The target, a DUF6953 family protein from an unclassified Frigoribacterium, has this sequence: MTTAQDIAHWLLEQIQDNGQRRTYQERIVRIIRNDFGEAWSYRNQNGNWAIDRTILREFGKLKSDHLIWDRSDQSWRIVTDDQLDLIRQREERSKERRAAIKVAGEARIAALTDTERAALQARKGEAAARRAKYRADRAVE

The starting binder is an antibody Fv with these heavy and light chains: VH: EVQLVESGGGLVKPGGSLKLSCAASGFTVRYSEMSWVRQTPEKRLEWVAMIFPIGGDTYYPDSVKGRFTISRDNAKNTLYLQMSSLRSEDTAMYYCARHIVLINTLYWGQGTLVTVSA VL: DIQMTQSPASQSASLGESVTITCLASQTIGNELAWYQQKPGKSPQLLIYAASNLADGVPSRFSGSGSGTKFSFKISSLQAEDFVSYYCQQDYSDVLTFGGGTKLEIK

A model of the two together, with the target as the first chain:
């Protein structure tokens, strides 16, 4: 009996076979559908086939730090120690930049006058009302 | 490092039986598509058996169907080829092969010689 | 089954020359064709995958091209170690088939 754990182990071997070459999720889901069955896939919100969530959950338990997911092209690859170090450095710099932006944004809000603060709250209320109307219109359909 | 080491070849008479083994390391046989491919004395390459990963569905060409059985022992990480009703035309070097699915190629073992003669 | 017709069956050439080997598939196989080298007493070793991609560690004097039904394999600037046998293989269908092979001999 084929299990999600079995397919997760299979996926790991495919990525390891490609090594530093990219393994595209789109290619993998086609193989899973053909070789293990269509039940191991589903249509996502964009209308594309996606790998069953239970497989990805089991796969997450198997991954090492050297196995990198690239969100931009939805691929996996194996990276070297040097490449992993560079990835971690870039992530730390990005985290520092986001923290600085947050601090600056909080300071700008803290410096608002009463009039400016009232205008901001009114705009939030208007956006919430538009979203509520949108939801109500969709519910009638 | 991936390695495939075949064994069990030898001399056998027509109508006889022989079981080949392929010890695998560097990957897990259960999660791999595996094949046996033979090379005849005329140097032709012929696929003779395949086993799919996980569920283990098996496939054979008509020339050996009903006489050859591919199987595996996942605990020993070993692939097998059981051959019966052997004929002289089954004389060949038998290779264990691992499919590299994403590039549609084979990784080959070293081979084991089977000679079928009276 | 998909038949692979490989030509020539043998070819003589001199060091430094170039040779081309052809495989014809009996039906379209897209680009799902591999080329292997086999030295005497050894198993086949991958040279080219997906018709045109060099396997890791393979010298750039080897190349492949083609799609559909006609595929070519070329060795430029032949070295002494290149005078061995070569095979094409399709993995498009469930039934793997191979070309008949080409033995490359030094003149």
């Amino acid at each position: 009996m084929t299990t999600a754990q079995d397919i997760a182990h299979w996926l790991l071997e495919q990525i390891q076979d490609n090594g530093q070459r990219r393994t595209y999720q789109e290619r993998i889901v086609r193989i899973i559908r053909n070789d293990f069955g269509e039940a191991w896939s589903y249509r996502n919100q964009n209308g594309n086939w996606a790998i069953d969530r239970t497989i990805l959950r089991e796969f997450g338990k198997l991954k090492s730090d050297h196995l990198i997911w690239d969100r931009s092209d939805q691929s996996w690859r194996i990276v070297t120690d040097d490449q992993l170090d560079l990835i971690r450095q870039r992530e730390e710099r990005s985290k520092e930049r986001r923290a600085a932006i947050k601090v600056a944004g909080e300071a700008r809000i803290a410096a608002l006058t009463d009039t400016e603060r009232a205008a901001l709250q009114a705009r939030k209320g208007e956006a919430a009302a538009r979203r509520a109307k949108y939801r109500a219109d969709r519910a009638v359909e | 490092e991936v390695q495939l080491v075949e064994s069990g070849g030898g001399l056998v008479k027509p109508g006889g039986s022989l079981k080949l083994s392929c010890a695998a390391s560097g990957f897990t046989v259960r999660y791999s598509e595996m094949s046996w491919v033979r090379q005849t004395p005329e140097k032709r390459l012929e696929w003779v058996a395949m086993i799919f990963p996980i569920g283990g569905d098996t496939y054979y060409p008509d020339s050996v169907k009903g006489r050859f059985t591919i199987s595996r022992d996942n605990a020993k990480n070993t692939l097998y080829l059981q051959m019966s009703s052997l004929r002289s035309e089954d004389t060949a070097m038998y290779y264990c092969a691992r499919h590299i699915v994403l590039i549609n190629t084979l990784y080959w073992g070293q081979g084991t010689l089977v000679t079928v003669s009276a | 089954d998909i038949q692979m017709t490989q030509s020539p069956a043998s070819q003589s050439a001199s060091l430094g020359e170039s040779v081309t080997i052809t495989c014809l598939a009996s039906q379209t196989i897209g680009n799902e064709l591999a080329w292997y080298q086999q030295k005497p007493g050894k198993s086949p070793q991958l040279l080219i995958y997906a018709a045109s991609n060099l396997a890791d560690g393979v010298p750039s004097r080897f190349s492949g091209s083609g799609s559909g039904t006609k595929f070519s394999f070329k060795i430029s600037s032949l070295q002494a170690e290149d005078f061995v046998s070569y095979y094409c293989q399709q993995d498009y269908s469930d039934v793997l088939t191979f070309g008949g092979g080409t033995k490359l001999e030094i003149k």

The site is mostly helical. It offers acidic side chains (Asp6, Glu13, Asp17), hydrophobic surface around Trp10 and Phe36, and a stretch from Asn18 to Ile28 that includes a loop and the basic Arg21 and Arg27. Binder residues are marked heavy or light, and unmarked residues belong to the target. Numbering is sequential along each chain, with no antibody scheme applied. All structures and binding outcomes here are computed, not measured.

With the starting design as the incumbent, what does heavy p.Pro53Leu/p.Arg98His do?

Result: This candidate is predicted to bind far more weakly. Heavy Leu53 rests against Trp10 and Phe36, as the proline does. In CDR-H3, however, heavy Arg98 forms salt bridges with Glu13 and Asp17, whereas the shorter, mostly neutral histidine reaches only Asp17. Losing that charge pairing is the likelier cause.

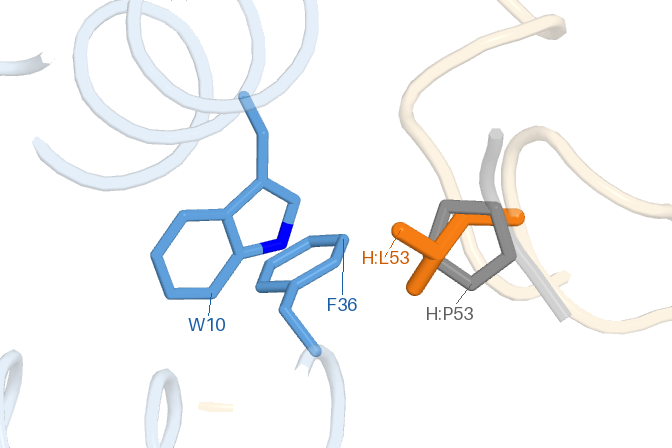
Heavy p.Pro53Leu beside Trp10 and Phe36, with the old side chain gray, the new one orange and target residues blue. Each close-up shows one of several predicted models, with close polar atoms joined by dashes; some don't hold up in repeat predictions, and the text doesn't count them.

How does heavy p.Arg30His/light p.Leu96Phe fare?

Result: Much weaker binding is predicted. Heavy Arg30 in CDR-H1 makes a salt bridge with Asp6, which histidine only grazes. Light position 96 has no lasting contact in either form, so suspicion falls on the lost bridge.

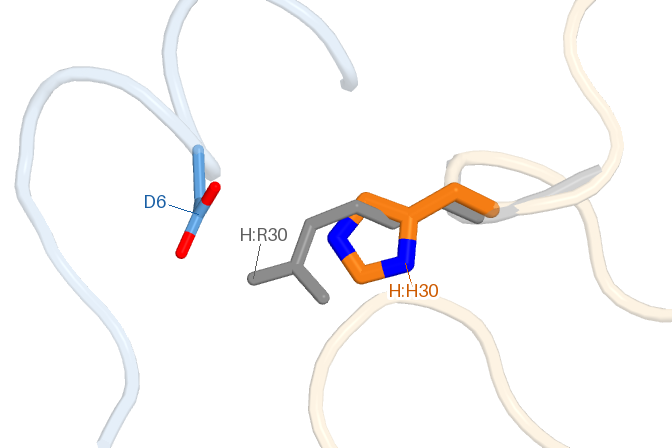
Heavy p.Arg30His next to Asp6.

What happens when heavy p.Ile100Trp/p.Asn104Trp puts two large rings in CDR-H3?

Result: The candidate is predicted to bind more weakly. The original residues hardly meet the target, while heavy Trp100 lies against Asp17 and hydrogen-bonds to Asn18, and heavy Trp104 leans on Arg27. These added contacts do not explain the decline.

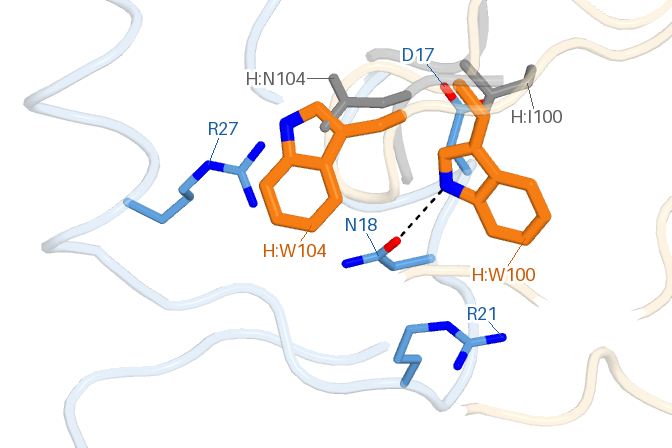
Heavy p.Ile100Trp/p.Asn104Trp with Asp17, Asn18, Arg21 and Arg27.

Where does heavy p.Tyr31Val/light p.Asp56Lys lead?

Result: It leads to weaker predicted binding. Light Asp56 in CDR-L2 pairs with Arg21, and reversing its charge removes that salt bridge. Meanwhile heavy Tyr31 sits against Asp6 and His9, but valine leaves Asp6 and picks up Trp10 and Glu13. Either substitution could be responsible.

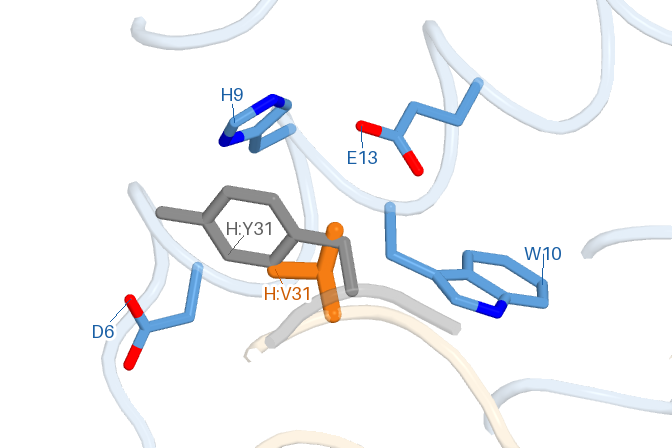
Heavy p.Tyr31Val among Asp6, His9, Trp10 and Glu13.

What follows from heavy p.Arg98His/p.Leu102Asp?

Result: The pair is predicted to bind far more weakly, and no reliable bound structure emerges. In the incumbent, heavy Leu102 of CDR-H3 nestles against Gln14, Asn18 and Arg27. An aspartate there may be costly to strip of water, and the salt bridges of heavy Arg98 are presumably lost again.

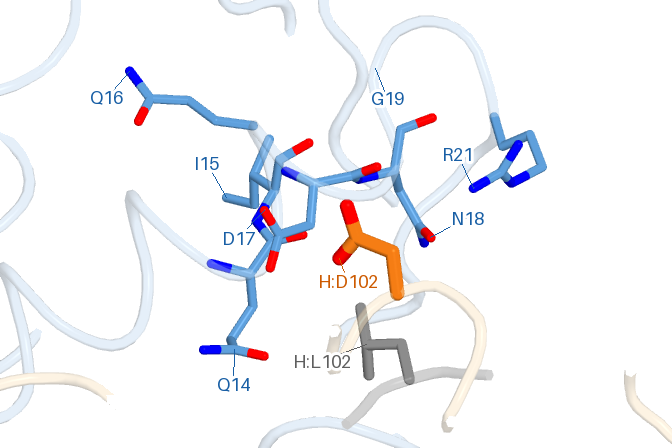
Heavy p.Leu102Asp laid onto the incumbent's pose, near Gln14, Asp17 and Asn18.

How do the smaller side chains of heavy p.Tyr31Thr/p.Leu102Val compare?

Result: Predicted binding is far weaker, with the antibody's placement left uncertain. Both replacements are short and branch near the backbone, so they may fail to cover Asp6 and His9 at one end of the site and Gln14, Asn18 and Arg27 at the other.

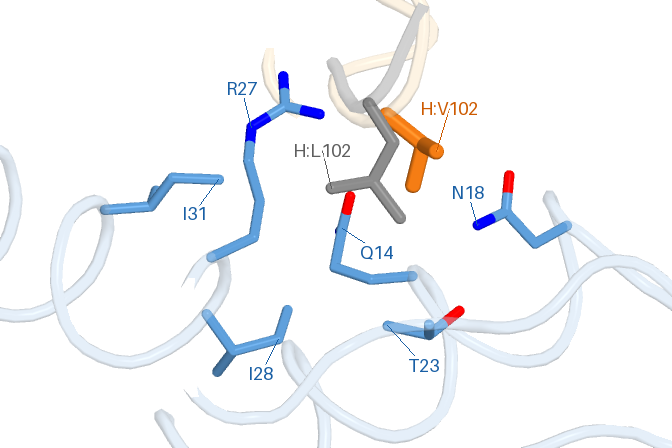
Heavy p.Leu102Val overlaid on the incumbent's pose, with Gln14, Asn18, Thr23 and Arg27.

What does the added positive charge of heavy p.Ile100Arg/p.Asn104Arg do?

Result: This candidate is predicted to bind more tightly and becomes the incumbent. Where isoleucine only brushes Asp17, heavy Arg100 forms a salt bridge with it and a hydrogen bond to its backbone. That probably outweighs the nearby like charge of Arg21 and a lost hydrogen bond from heavy Ser32 to Glu13. Heavy Arg104 is carried forward too, though it scarcely meets Arg27.

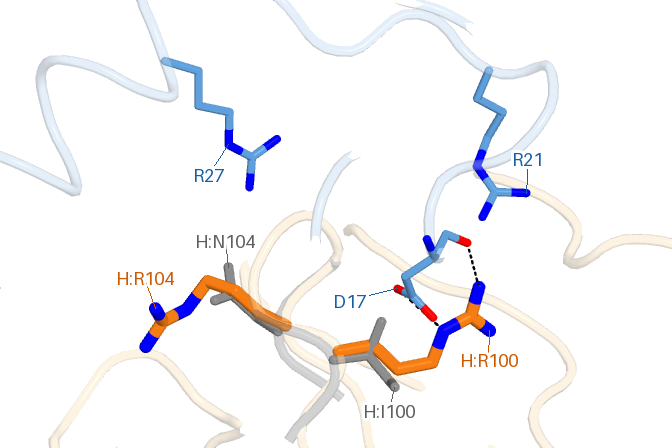
Heavy p.Ile100Arg/p.Asn104Arg with Asp17, Arg21 and Arg27.

How does the design respond to heavy p.Phe27Trp/p.Pro53Val/p.Arg100Tyr/p.Leu102Gly?

Result: It is predicted to bind much more weakly, and its contacts cannot be read with confidence. Tyrosine cannot reproduce the salt bridge from heavy Arg100 to Asp17, and glycine removes the side chain that heavy Leu102 now sets against Gln14, Asn18 and Thr23. Both are plausible causes, but four simultaneous substitutions prevent a firm assignment.

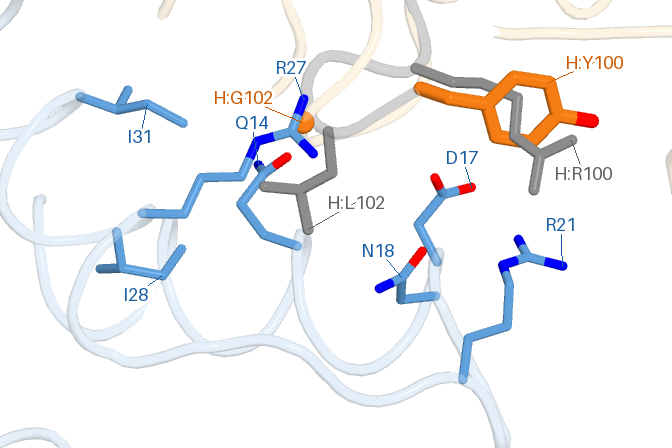
Heavy p.Arg100Tyr/p.Leu102Gly laid onto the incumbent's pose, around Gln14, Asp17, Asn18 and Arg27.

What comes of the polar replacements in heavy p.Phe52Lys/p.Leu102Gln?

Result: Predicted binding is about the same, so the incumbent stays. Heavy position 52 in CDR-H2 exchanges packing against Asp35 for a salt bridge with it. Heavy Gln102 exchanges leucine's packing for hydrogen bonds to Asn18 and the Gln14 backbone. The new polar bonds may only repay the lost packing and the cost of shedding water.

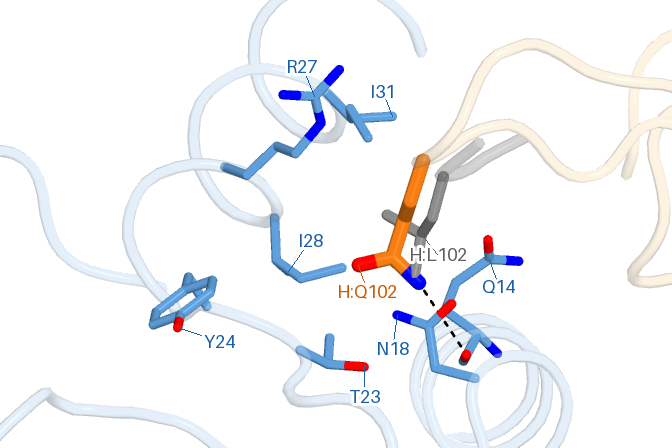
Heavy p.Leu102Gln among Gln14, Asn18, Thr23 and Arg27.

What is the effect of heavy p.Tyr31Asp/p.Ile54Met?

Result: Binding is predicted to weaken sharply, with no dependable structure to inspect. Heavy Asp31 would replace a ring with a negative charge near Asp6, inviting repulsion. Methionine may also disturb the fit of heavy Ile54, in CDR-H2, against Thr2, Asp6 and Phe36.

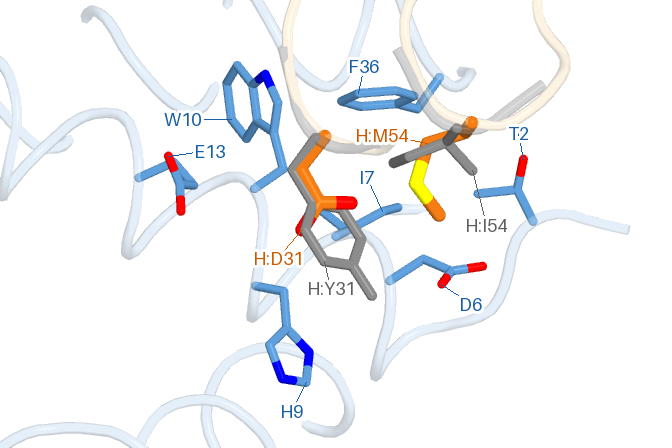
Heavy p.Tyr31Asp/p.Ile54Met overlaid on the incumbent's pose, with Thr2, Asp6, His9 and Phe36.

What about heavy p.Tyr31Asp/p.Pro53Leu?

Result: This candidate is also predicted to bind far more weakly and cannot be placed reliably. Heavy Tyr31 and heavy Pro53 both touch Trp10 in the incumbent, so packing there may suffer. Each substitution has appeared in another much weaker candidate, but neither is tested alone.

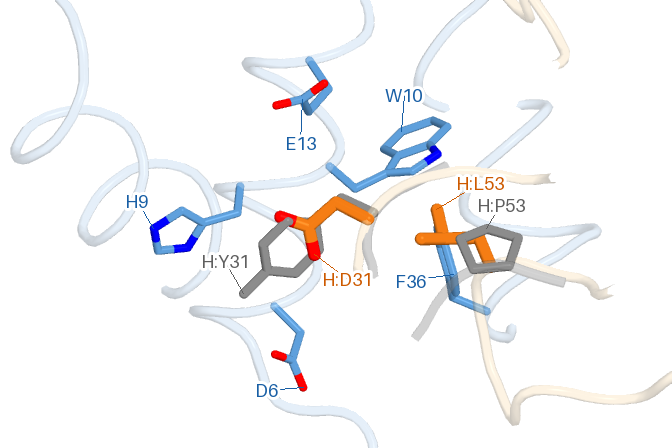
Heavy p.Tyr31Asp/p.Pro53Leu laid onto the incumbent's pose, beside Asp6, His9, Trp10 and Phe36.

How does heavy p.Gly55Lys/light p.Ile29Val turn out?

Result: Tighter binding is predicted, and both substitutions enter the incumbent. Heavy Lys55 in CDR-H2 just brushes Thr2, where glycine has no stable contact, and light position 29 in CDR-L1 makes none before or after. The contacts leave this gain unexplained.

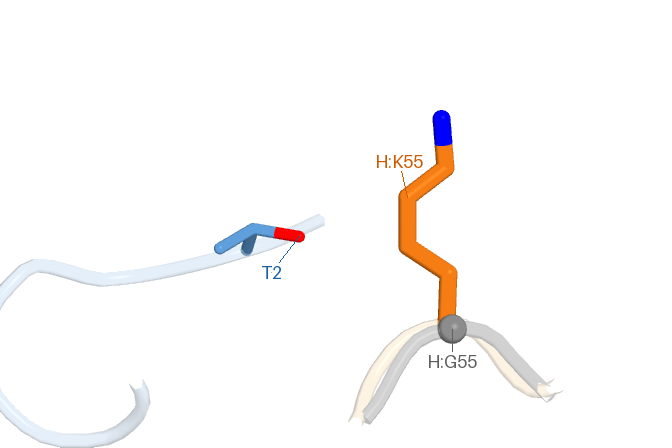
Heavy p.Gly55Lys near Thr2.

What happens with heavy p.Pro53Arg/p.Arg100Gln/p.Leu102Tyr/light p.Tyr49Ser?

Result: The combination is predicted to bind more weakly. Heavy Arg53 adds a salt bridge to Asp35, and heavy Tyr102 gives up Gln14 but reaches Ile28 and the Tyr24 backbone. Against this, heavy Gln100 loses the salt bridge to Asp17, and light Ser49 in the framework loses a faint contact with Arg21. The missing bridge may outweigh the additions.

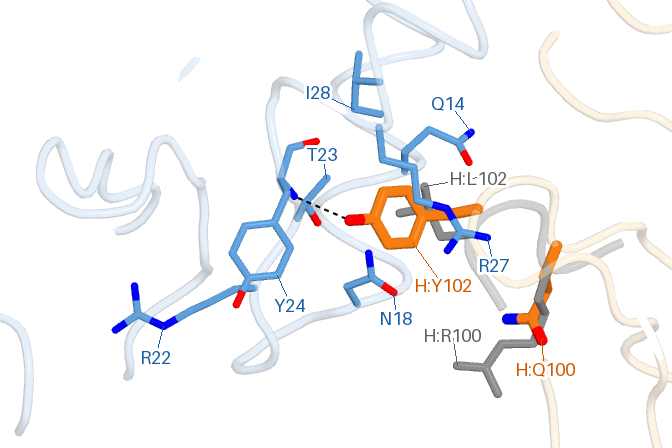
Heavy p.Arg100Gln/p.Leu102Tyr with Asn18, Thr23, Tyr24, Arg27 and Ile28.

How does heavy p.Phe52His/p.Arg104Lys compare with the incumbent?

Result: Predicted binding is essentially unchanged, and neither substitution is kept. Heavy His52 loses the phenylalanine's contact with Asp35, and heavy Lys104 loses a marginal one with Arg27, suggesting that neither contact matters much.

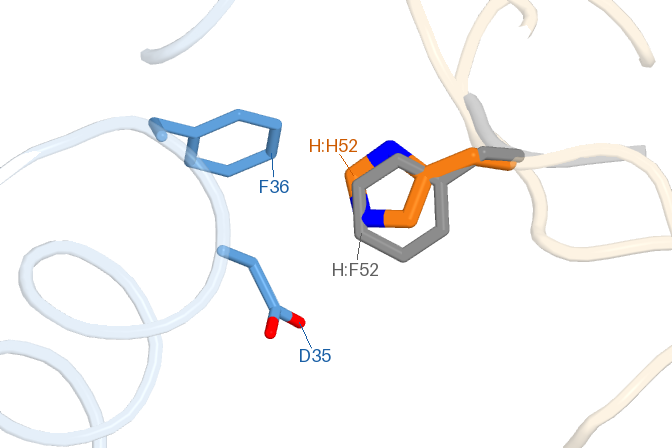
Heavy p.Phe52His beside Asp35 and Phe36.

What does heavy p.Arg30Tyr/p.Glu33Lys/p.Pro53Thr/p.Leu102Tyr do?

Result: The candidate is predicted to bind more tightly and takes over as incumbent. Heavy Tyr30 replaces the salt bridge to Asp6 with packing and a hydrogen bond, while heavy Thr53 retains Trp10 and Phe36. Heavy Tyr102 lies against Asn18, Thr23, Arg27 and Ile28 and, unlike leucine, hydrogen-bonds to the Tyr24 backbone. Elsewhere, light Glu32 gains a salt bridge with Arg27, and heavy Arg100 adds hydrogen bonds to Asn18 and the Asp17 backbone. Heavy position 33 has no steady contact with either charge. Since heavy Tyr102 also occurs in a weaker candidate, the credit belongs to the set.

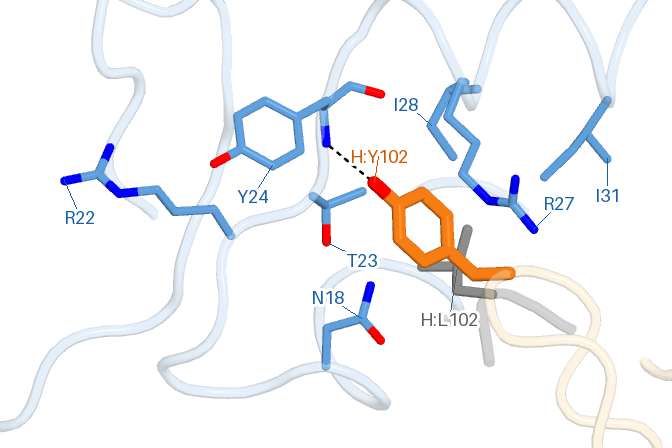
Heavy p.Leu102Tyr among Asn18, Thr23, Tyr24, Arg27 and Ile28.

What comes of heavy p.Tyr31Ser/p.Tyr102Trp?

Result: Far weaker binding is predicted. Heavy Ser31 leaves Asp6 and His9 for Trp10 and Glu13. Heavy Trp102 still packs broadly but lacks tyrosine's hydroxyl and loses the hydrogen bond to the Tyr24 backbone. The salt bridges of heavy Arg100 and light Glu32 also vanish, suggesting that the disturbance spreads beyond the substituted positions.

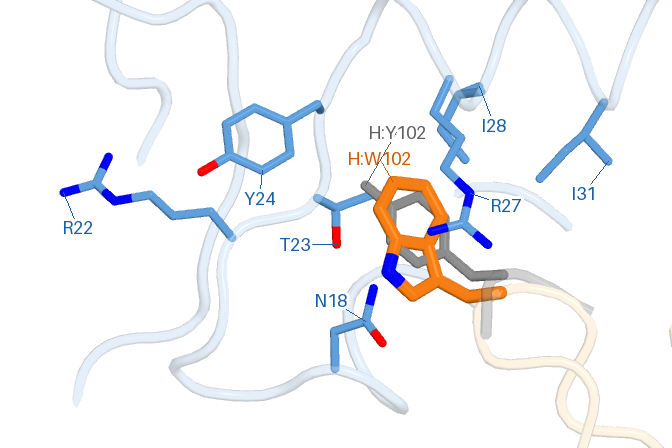
Heavy p.Tyr102Trp with Asn18, Thr23, Tyr24, Arg27 and Ile28.

The best design overall carries heavy p.Arg30Tyr/p.Glu33Lys/p.Pro53Thr/p.Gly55Lys/p.Ile100Arg/p.Leu102Tyr/p.Asn104Arg and light p.Ile29Val. It is predicted to bind far more tightly than the start, with a confidently modelled interface.

Its sequence is: VH: EVQLVESGGGLVKPGGSLKLSCAASGFTVYYSKMSWVRQTPEKRLEWVAMIFTIKGDTYYPDSVKGRFTISRDNAKNTLYLQMSSLRSEDTAMYYCARHRVYIRTLYWGQGTLVTVSA VL: DIQMTQSPASQSASLGESVTITCLASQTVGNELAWYQQKPGKSPQLLIYAASNLADGVPSRFSGSGSGTKFSFKISSLQAEDFVSYYCQQDYSDVLTFGGGTKLEIK

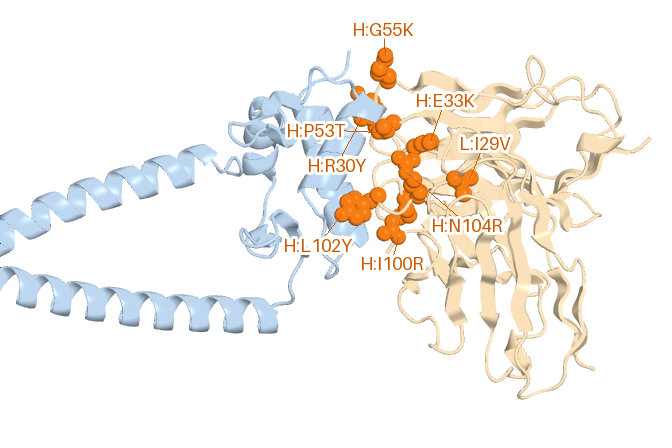
The whole final complex, with the target pale blue, the binder pale orange and side chains that differ from the start as orange spheres.

Because the substitutions come in groups, what this target wants at each position remains an inference. The predictions favor complementary charges: arginines at heavy 98 and 100 facing the Glu13 and Asp17 patch, and acidic residues at light 56 and 32 facing Arg21 and Arg27. Heavy Thr28 adds hydrogen bonding to Glu13, and heavy 30 does best with a side chain that engages Asp6, as arginine and tyrosine do.

For packing, they favor tyrosine at heavy 31 over Asp6 and His9, proline or threonine at heavy 53 against Trp10 and Phe36, and isoleucine beside it at heavy 54. At heavy 102, leucine and glutamine appear workable, while the best design uses tyrosine to both pack and hydrogen-bond.

Weaker predicted binding accompanies every tested replacement of heavy Tyr31, histidine at heavy 30 or 98, loss of heavy Arg100, and charge reversal at light 56. It also accompanies leucine, valine or arginine at heavy 53, and glycine, valine or aspartate at heavy 102. Bulk alone is best avoided too, since the candidates that add tryptophan to CDR-H3 make ample contact yet are predicted to bind more weakly.